# Reading a nanobody's interface with a bacterial amidohydrolase

The target was a bacterial amidohydrolase, possibly one domain of a larger protein. The nanobody's site lay mainly on two helices and the loop between them, where hydrophobic side chains sat beside a run of mostly acidic ones.

Target sequence: MDCWVNTNLGAPEGDANYLFPGLAERWARGTTLSQLCDEMDAAGIEKAVLVSGYGTGDTLSWVKDAVNRFPERFAASHIIDPRQGMDAVRLVDSLVRNDGYRLIRMMALMTQKPYDDAIYFPIYSKCAELGVPVSVNVGFPGPRVPSKCQDPFALDEVCHFFPELKIIMAHGGEPWTDLCVKLMLKWPNLFYMTSAFAPKHIPAAIIRYLNTRGADRIMWASDYPVLTFERCMKEIAGLEIRDEETLAKFVAENARKLFFSA

Starting nanobody: QVQLVESGGALVQPGGSLRLSCAASGRGFRKMFMRWYRQAPGKEREWVAYIFSLIGLTLYEDSVKGRFTISRDDARNTVYLQMNSLKPEDTAVYYCAATRIIDGVKKTYWGQGTQVTVSS

Here is the predicted structure of the unmutated complex.
């Protein structure tokens, strides 16, 4: 199961090309639902969590159509702009109640505020009420923008204040991966997804935690089309995972429990 | 402790078929990652096929895709490699391996190998 699949519709012009040659072109070209299903099938990927609300295209309609056509294959997630106040809160409510959305995502690069800032609390409160998890991007991303706001340390306060809210650290959290592990040890409502890491580059601290006390807390994600499914599955096969049960949790069961259970 | 014994290696003509077996004994076999490797004369040991039974995934080295099939019978504690359309370049000693991490240490158990020779 892939926990982060972009629609790659109408992305803004090309700041990430220096890290990923050809990415802006792939993103601008987009992906049809038929092409996505074919690529998933070729790599043995049964289910995916799709992302709406990123880029300039009509990602909402694309994701809703995909989930309506293949409800056992796809779960919907949306990137929320908490700066929109009560309009953002009402959008979360409608997406979850009316459109069956299973994950709400936030990116501190959008707001330039750390995750314990008051601007996020209306969204945390609504998601806790609805019983829907929240993902938050942590760490230093590739775009050349100030990224101090994505320090995972702020989640110490958030996990304490919202103990019933499931919070997922996304995009790897580098260079703070040891802190991500410590926070997950402390807070039972805190999870991690490996989005934007090629599996062979997953930090050693995360693999060690997965193989020990963290087997129920860590899930795989590609950030497609940044990484291809074929590359991800080949590199996952090379990871030093404890046993088959731990691997099944990492690539399927943890995400299925969060995103595909009633 | 796991012990692995490969069998089924033989001399076959090009285009022929063989089925290799890897019988496992010991505790914890069902939780281990099972793999087939091969080693041609003068070359490094290379992976051939992986089986991830719980997630229903099999992976193959590119040169054997479509010709080889890995399978696992937990009731018999045995892993199989069905090899079809054999070519001279498939000539190698074939090894099965079982891997698990115990107390933070990777443990790999190897069989002694079984010789496969493909020649006219």
């Amino acid at each position: 199961m892939d926990c982060w699949v972009n629609t790659n519709l109408g992305a803004p012009e090309g700041d990430a090309n220096y890290l990923f040659p050809g990415l802006a072109e792939r993103w601008a070209r987009g992906t049809t639902l038929s092409q996505l299903c074919d690529e998933m099938d070729a790599a043995g990927i049964e289910k995916a969590v799709l992302v709406s609300g990123y880029g300039t295209g009509d990602t909402l309609s694309w994701v809703k159509d995909a989930v309506n056509r293949f409800p056992e294959r796809f779960a919907a997630s949306h990137i929320i702009d908490p700066r929109q106040g009560m309009d953002a809160v009402r959008l979360v409510d409608s997406l979850v109640r009316n459109d069956g959305y299973r994950l709400i995502r936030m990116m501190a690069l959008m707001t330039q505020k750390p995750y314990d800032d008051a601007i996020y609390f209306p969204i945390y409160s609504k998601c806790a009420e609805l019983g829907v998890p929240v993902s938050v991007n942590v760490g230093f991303p590739g775009p050349r923008v100030p990224s101090k706001c994505q320090d995972p340390f702020a989640l110490d306060e958030v996990c304490h204040f919202f103990p019933e809210l499931k919070i997922i650290m996304a995009h790897g959290g580098e260079p703070w991966t040891d802190l991500c592990v410590k926070l997950m040890l402390k807070w039972p409502n805190l999870f991690y997804m490996t989005s934007a890491f090629a599996p062979k580059h997953i930090p050693a601290a995360i693999i060690r935690y997965l193989n020990t006390r963290g087997a129920d807390r860590i899930m795989w994600a590609s950030d497609y089309p940044v990484l291809t499914f074929e590359r991800c599955m080949k590199e996952i096969a090379g990871l030093e995972i404890r046993d088959e049960e731990t691997l099944a949790k990492f690539v399927a069961e943890n995400a299925r429990k969060l995103f595909f259970s009633a | 402790q796991v012990q692995l014994v490969e069998s089924g290696g033989a001399l076959v003509q090009p285009g022929g078929s063989l089925r290799l077996s890897c019988a496992a004994s010991g505790r914890g076999f069902r939780k281990m990652f099972m793999r087939w490797y091969r080693q041609a004369p003068g070359k490094e040991r290379e992976w051939v096929a992986y089986i991830f039974s719980l997630i229903g995934l099999t992976l193959y080295e590119d040169s054997v895709k479509g010709r080889f099939t890995i399978s696992r019978d937990d009731a018999r504690n045995t892993v199989y490699l069905q090899m079809n359309s054999l070519k001279p370049e498939d000539t190698a000693v074939y090894y099965c391996a079982a891997t698990r991490i115990i107390d933070g240490v990777k443990k790999t158990y190897w069989g002694q190998g079984t010789q496969v020779t493909v020649s006219s």

All structures and effects on binding described here were computed by a prediction model, not measured in a lab.

The target's Met233, Ala237, Ile241, Leu247, Ala248 and Val251 offered nonpolar surface, while its Glu240, Arg242, Asp243, Glu244 and Glu245 supplied charge. The nanobody met them with its three binding loops, CDR1 to CDR3. Each variant made two swaps in the template, meaning the best design so far, at the binder residues named in its heading.

## 1. Phe33 and Leu59

This variant put tyrosine in place of Phe33 and isoleucine in place of Leu59. Phe33, in CDR1, had rested against the target's Ile241, Asp243, Glu244 and Leu247, while Leu59, in CDR2, grazed its Met233 and Ala237.

The variant was predicted to lose affinity, and it had no reliable pose. The added hydroxyl may have fitted poorly in a snug spot, though either swap could have been responsible.

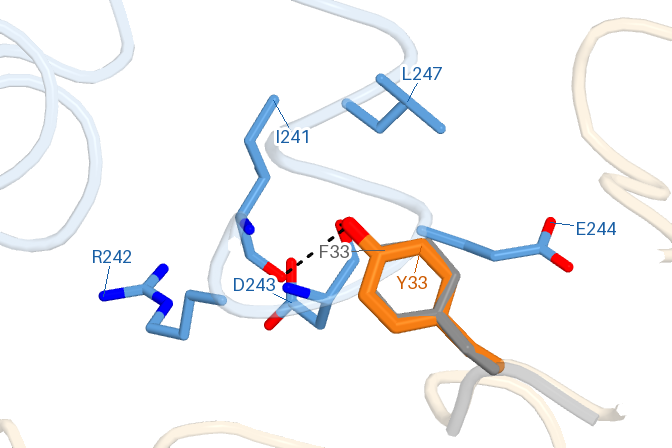
Tyrosine (orange) in place of Phe33 (gray), with the target's Ile241, Asp243, Glu244 and Leu247 in blue. In every panel, a dashed line is a polar contact in that particular model; the text counts only contacts that most of the models share.

## 2. Phe52 and Ile55

Next came leucine in place of Phe52 and valine in place of Ile55, both in CDR2. Phe52 had covered the target's Ala237 and Leu247, and Ile55 its Leu247, Ala248 and Val251.

After these swaps, the modelled binder held on more loosely than the template. Its placement was uncertain, but two smaller side chains plausibly covered less of the hydrophobic patch.

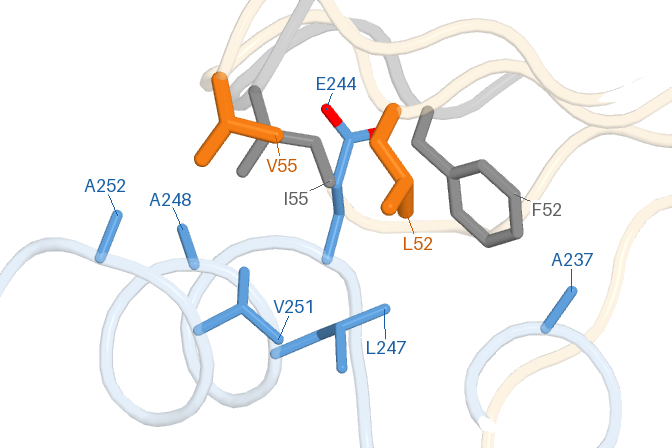
Leucine in place of Phe52 and valine in place of Ile55, with the target's Ala237, Leu247 and Val251.

## 3. Tyr50 and Ile101

Methionine went in place of Tyr50, and serine in place of Ile101. Tyr50, in CDR2, had touched the target's Ala237. Ile101, in CDR3, had lain against the target's Glu240 and Arg242, sharing a backbone hydrogen bond with the latter.

Here the prediction was for far worse binding. No trustworthy pose emerged, but small, polar serine may have offered too little support for that backbone pairing.

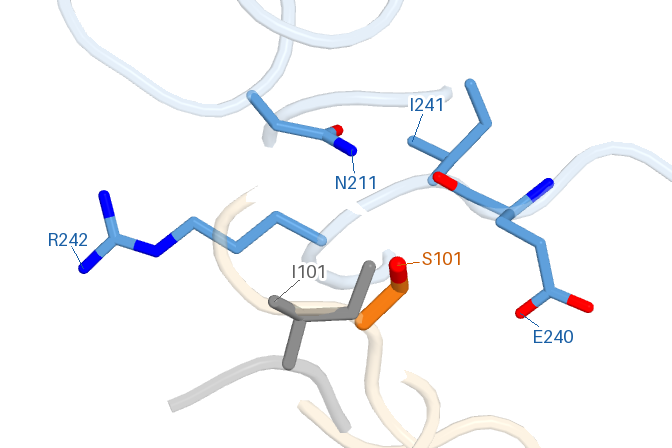
Serine in place of Ile101, laid onto the template's pose, with the target's Glu240 and Arg242.

## 4. Met32 and Leu59

This variant had aspartate in place of Met32 and lysine in place of Leu59. Met32, in CDR1, had only brushed the target's Glu244, as Leu59 had its Met233 and Ala237.

The binder bearing these swaps fell far short of the template in the prediction and could not be placed reliably. Aspartate may have been repelled by the target's acidic stretch, and lysine may have suited nonpolar neighbours poorly.

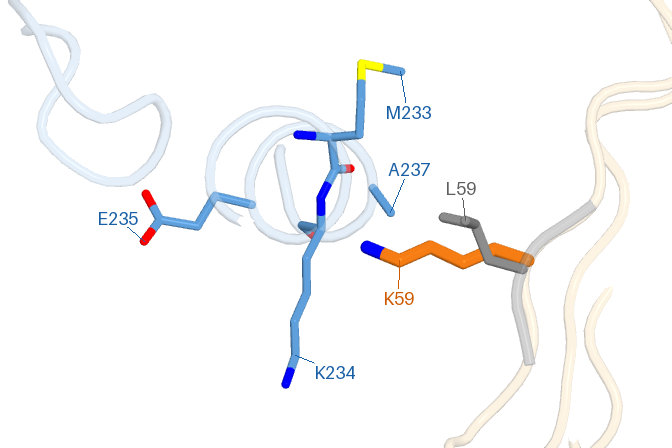
Lysine in place of Leu59, laid onto the template's pose, with the target's Met233, Lys234 and Ala237.

## 5. Phe52 and Ile101

Tyrosine went in place of both Phe52 and Ile101. The former had contacted the target's Ala237 and Leu247, the latter its Glu240 and Arg242.

As for this pair, the binder ended up with weaker predicted binding. Its contacts were unresolved, though a hydroxyl at position 52 could have been costly to bury against nonpolar surface.

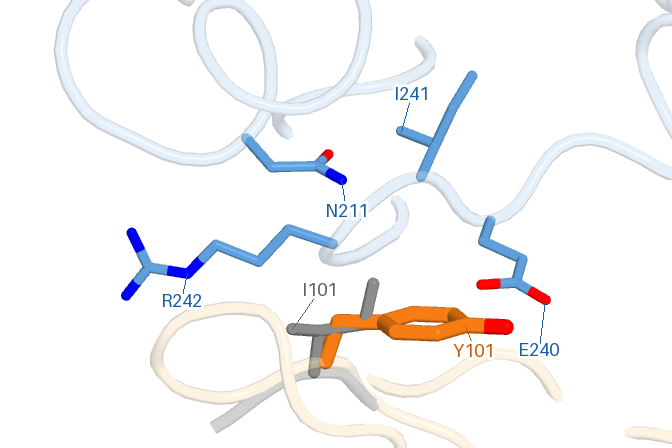
Tyrosine in place of Ile101, with the target's Asn211, Glu240 and Arg242.

## 6. Phe33 and Leu57

The swaps were asparagine in place of Phe33 and phenylalanine in place of Leu57. Phe33 had spanned the target's Ile241 and Leu247, while Leu57, in CDR2, skimmed its Ala43 and Met233.

This variant was expected to lose much of its affinity. Without a dependable pose, the likeliest explanation was that a small amide could not replace the ring's hydrophobic contact.

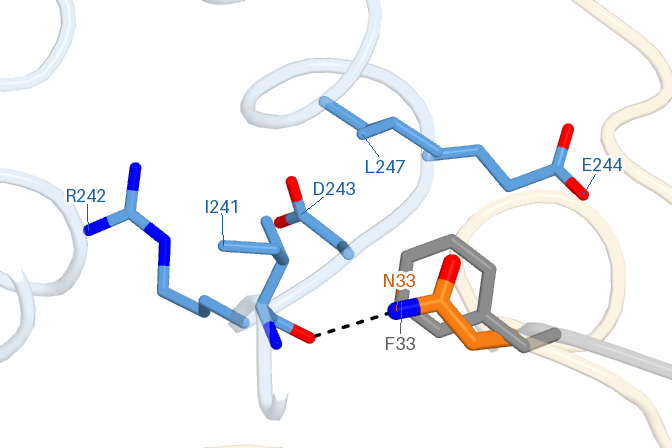
Asparagine in place of Phe33, with the target's Ile241, Asp243 and Leu247.

## 7. Phe33 and Leu54

Histidine went in place of Phe33, the ring against the target's Ile241 and Leu247, and glycine in place of Leu54. That CDR2 leucine had leaned on the target's Glu244 and Glu245, hydrogen bonding to Glu244 through its backbone.

After these swaps, the computed hold was far looser and the pose unclear. Histidine's polarity or glycine's added flexibility could have unsettled the fit.

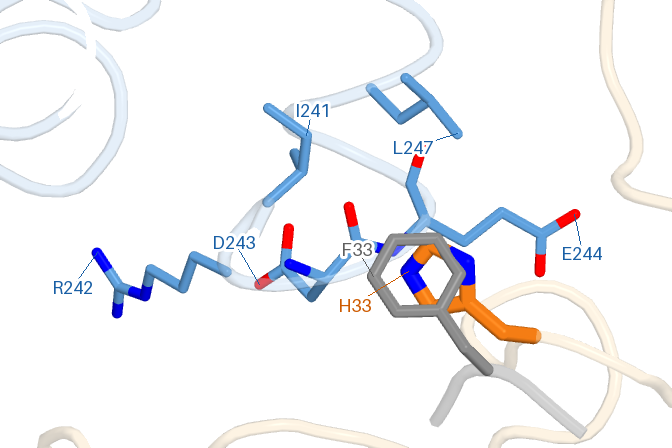
Histidine in place of Phe33, with the target's Ile241, Glu244 and Leu247.

## 8. Lys31 and Leu57

This variant carried tyrosine in place of Lys31 and isoleucine in place of Leu57. Lys31, in CDR1, had lain against the target's Glu245 and made a backbone hydrogen bond with its Glu244. Leu57 had made only glancing contact.

The model's verdict was far worse binding, with no settled pose. Removing a positive charge beside two target glutamates was a plausible cause.

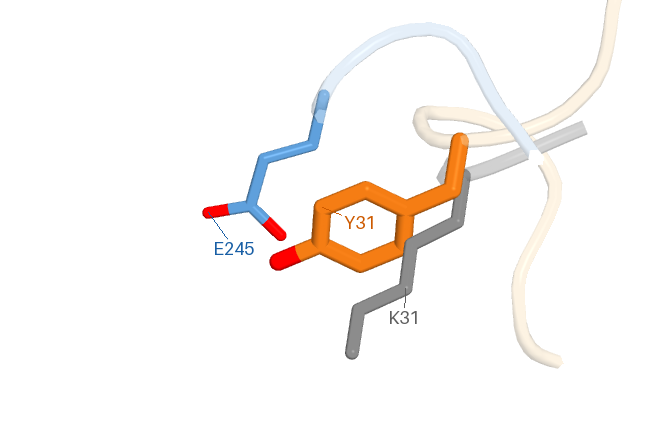
Tyrosine in place of Lys31, with the target's Glu245.

## 9. Phe33 and Ile101

Histidine in place of Phe33 was paired with tryptophan in place of Ile101. Between them, the old residues had touched the whole target loop from Glu240 to Asp243.

The binder bearing both greatly underperformed the template in the prediction. Its contacts could not be read, but a more polar ring and a much bulkier side chain may have disturbed both grips on that loop.

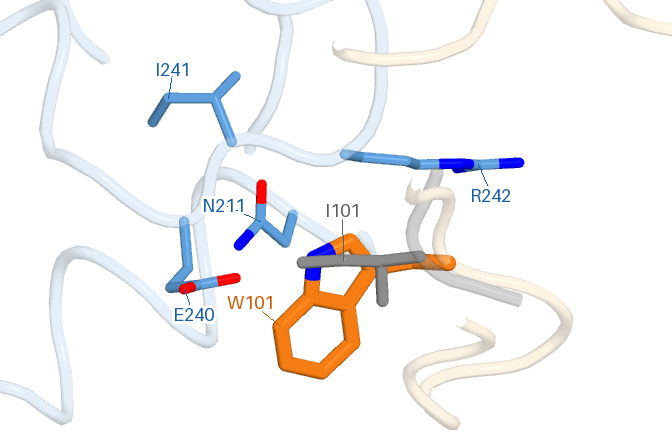
Tryptophan in place of Ile101, with the target's Glu240, Ile241 and Arg242.

## 10. Lys31 and Phe33

Arginine went in place of Lys31, which had touched the target's Glu244 and Glu245, and valine in place of Phe33, which had reached its Ile241 and Leu247.

As for these swaps, predicted binding ended up far weaker, with no convincing pose. Arginine kept the charge, so suspicion fell on valine's short reach, although neither swap was tested alone.

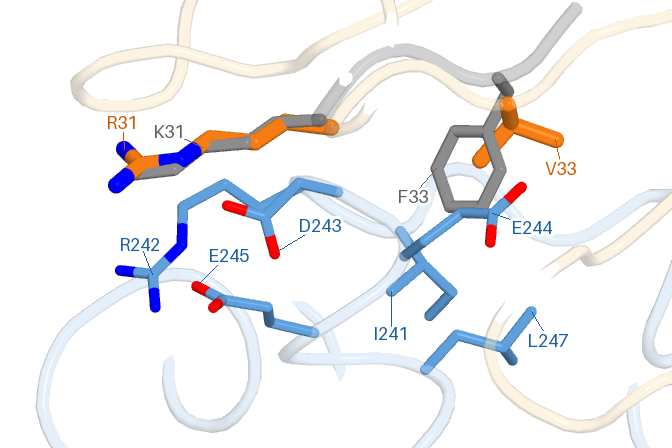
Arginine in place of Lys31 and valine in place of Phe33, with the target's Ile241, Glu245 and Leu247.

## 11. Phe33 and Ile101

Leucine went in place of both Phe33 and Ile101, whose target contacts had included Ile241 and Arg242, respectively.

The variant was predicted to lose affinity heavily, and its position on the target was uncertain. Both side chains stayed hydrophobic, suggesting that shape mattered too at one or both positions.

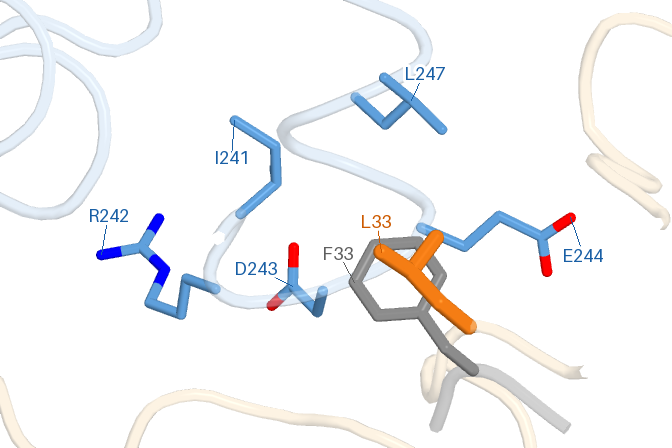
Leucine in place of Phe33, with the target's Ile241, Asp243 and Leu247.

## 12. Met32 and Leu59

Here leucine stood in place of Met32 and arginine in place of Leu59. Met32 had just reached the target's Glu244, and Leu59 its Met233 and Ala237.

After these swaps, the modelled binder held on far more loosely and lacked a clear pose. Such faint contacts explained little, but arginine, like lysine before it, might have been repelled by the target's nearby Lys234.

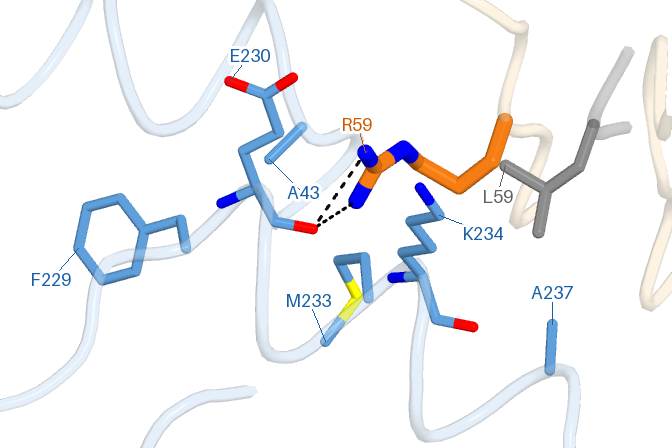
Arginine in place of Leu59, with the target's Met233, Lys234 and Ala237.

## 13. Lys31 and Arg35

CDR1 received phenylalanine in place of Lys31 and serine in place of Arg35. Lys31 had met the target's Glu244 and Glu245, while Arg35 had grazed its Ala237.

This time the prediction came to much worse binding. No pose was firm enough to interpret, but losing two positive charges could have weakened attraction to an acidic site.

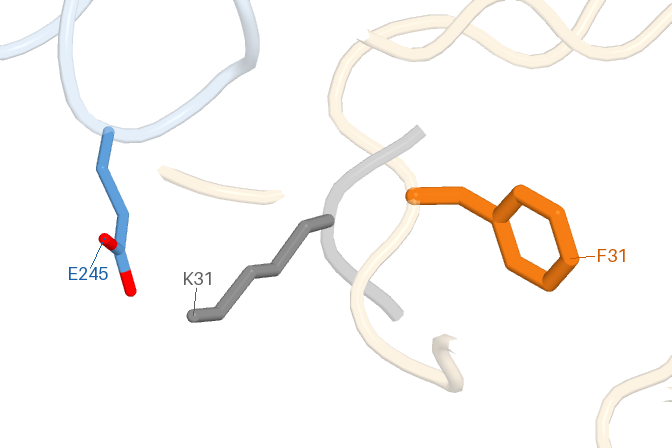
Phenylalanine in place of Lys31, laid onto the template's pose, with the target's Glu245.

## 14. Phe52 and Leu57

Methionine went in place of Phe52, and tyrosine in place of Leu57. Phe52 had rested on the target's Ala237 and Leu247, while Leu57 had scarcely reached its Ala43 and Met233.

The binder bearing these swaps outperformed the template in the prediction, and both were carried forward. Met52 kept the ring's two contacts, and Tyr57 settled against the target's Met233. Aromatic rings often pair well with methionine, so that contact may have helped, as may Met52's flexibility. Phenylalanine at position 57 had appeared in a much poorer variant, but that one also lacked Phe33.

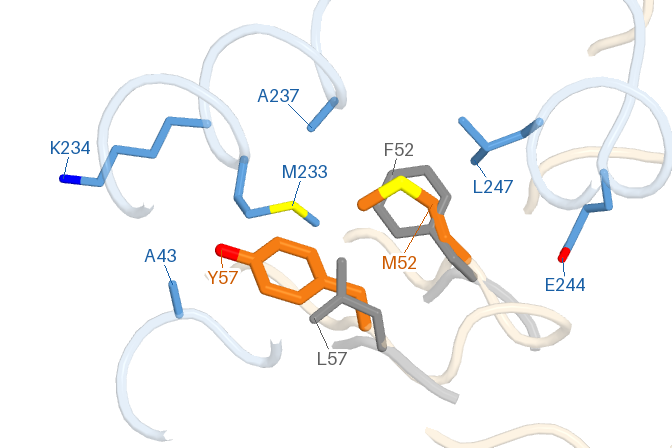
Methionine in place of Phe52 and tyrosine in place of Leu57, with the target's Met233, Ala237 and Leu247.

## 15. Met32 and Leu54

The new template received tyrosine in place of Met32 and alanine in place of Leu54. Met32 had brushed the target's Glu244. Leu54 had lain against that residue and the target's Glu245, with a backbone hydrogen bond to Glu244.

As for this pair, the binder ended up with better predicted binding and became the template. Tyr32 still made only slight contact. Ala54 kept the hydrogen bond but now sat against the target's Leu247 and Ala248.

Other contacts shifted too. The binder's Ile55 traded the target's Ala248 for Ile236 and Ala237. The target's Ala237 also gained the binder's Tyr57 and lost its Tyr50, while the binder's Ile101 left the target's Glu240. Alanine may have let CDR2 sit closer to the hydrophobic patch without glycine's floppiness, though a contribution from Tyr32 could not be excluded.

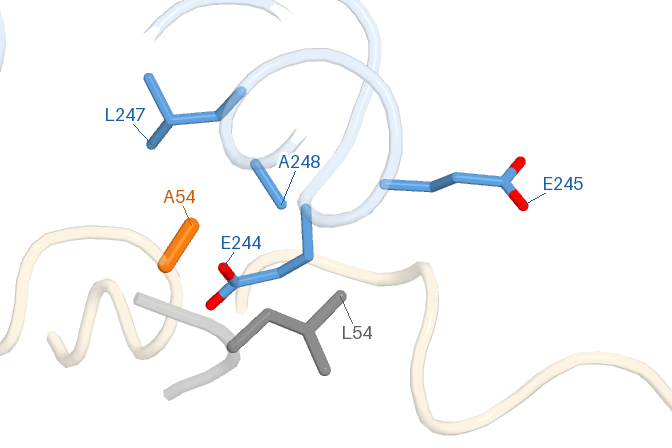
Alanine in place of Leu54, with the target's Glu244, Glu245, Leu247 and Ala248.

## 16. Ile55 and Tyr57

Valine went in place of Ile55, and asparagine in place of Tyr57. Ile55 had contacted the target's Ile236, Ala237, Leu247 and Val251, and Tyr57 its Met233 and Ala237.

The variant was predicted to lose affinity, so neither swap was kept. Val55 touched the target's Met233 and Val251, while Asn57 found no lasting contact. Reduced hydrophobic coverage was the likely cause, consistent with the earlier variant containing Val55.

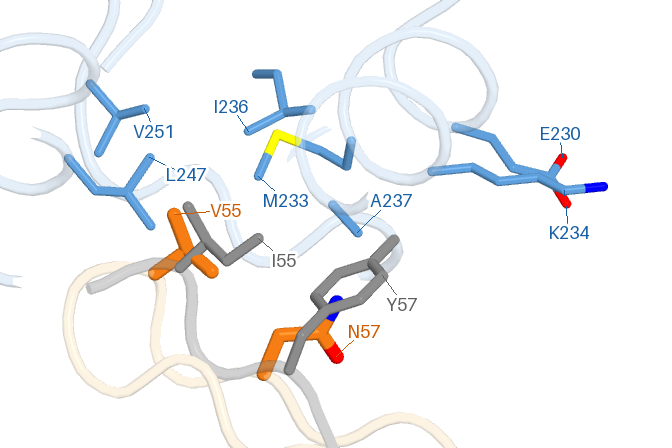
Valine in place of Ile55 and asparagine in place of Tyr57, with the target's Met233, Ala237 and Val251.

## What this target wants from a binder

The best design was variant 15, carrying Tyr32, Met52, Ala54 and Tyr57. It was predicted to bind far better than the start, with moderate confidence in its modelled interface.

Final nanobody: QVQLVESGGALVQPGGSLRLSCAASGRGFRKYFMRWYRQAPGKEREWVAYIMSAIGYTLYEDSVKGRFTISRDDARNTVYLQMNSLKPEDTAVYYCAATRIIDGVKKTYWGQGTQVTVSS

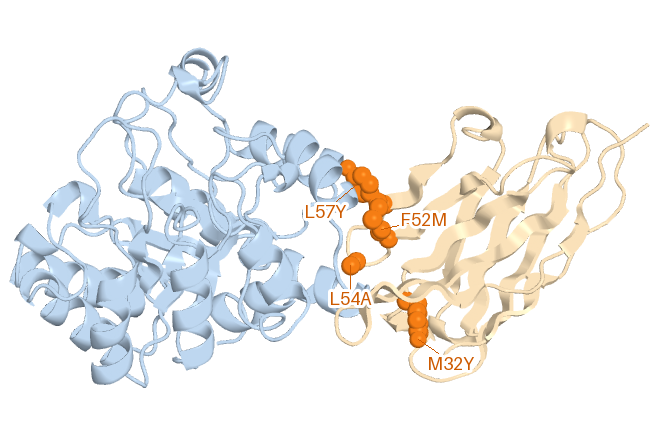
The final complex, with the target pale blue, the binder pale orange and side chains that differ from the start as orange spheres.

The predictions favored a hydrophobic centre built on the binder's Phe33 and Ile55, both touching the target's Leu247. Around them, the best combination had flexible methionine at 52, small alanine at 54 and aromatic tyrosine at 57. Isoleucine was favored at 101, where its backbone paired with the target's Arg242.

The favored design also answered the target's acids with positive charges. The binder's Lys31, framework Arg72, Arg100 and Lys106 formed salt bridges with the target's Glu245, Glu244, Asp243 and Glu240, respectively, although Arg100 also sat near the like-charged target Arg242. Of those four, only Lys31 was varied. The binder's backbone at 31, 53 and 54 added hydrogen bonds to the target's Glu244.

The predictions disfavored variants that replaced the binder's Lys31, Phe33 or Ile101, shortened Ile55, put a small polar residue at 57, or added positive charge at 59. Because every swap came with a partner, these preferences are inferences from pairs, best supported where the pattern repeated, as it did at Phe33.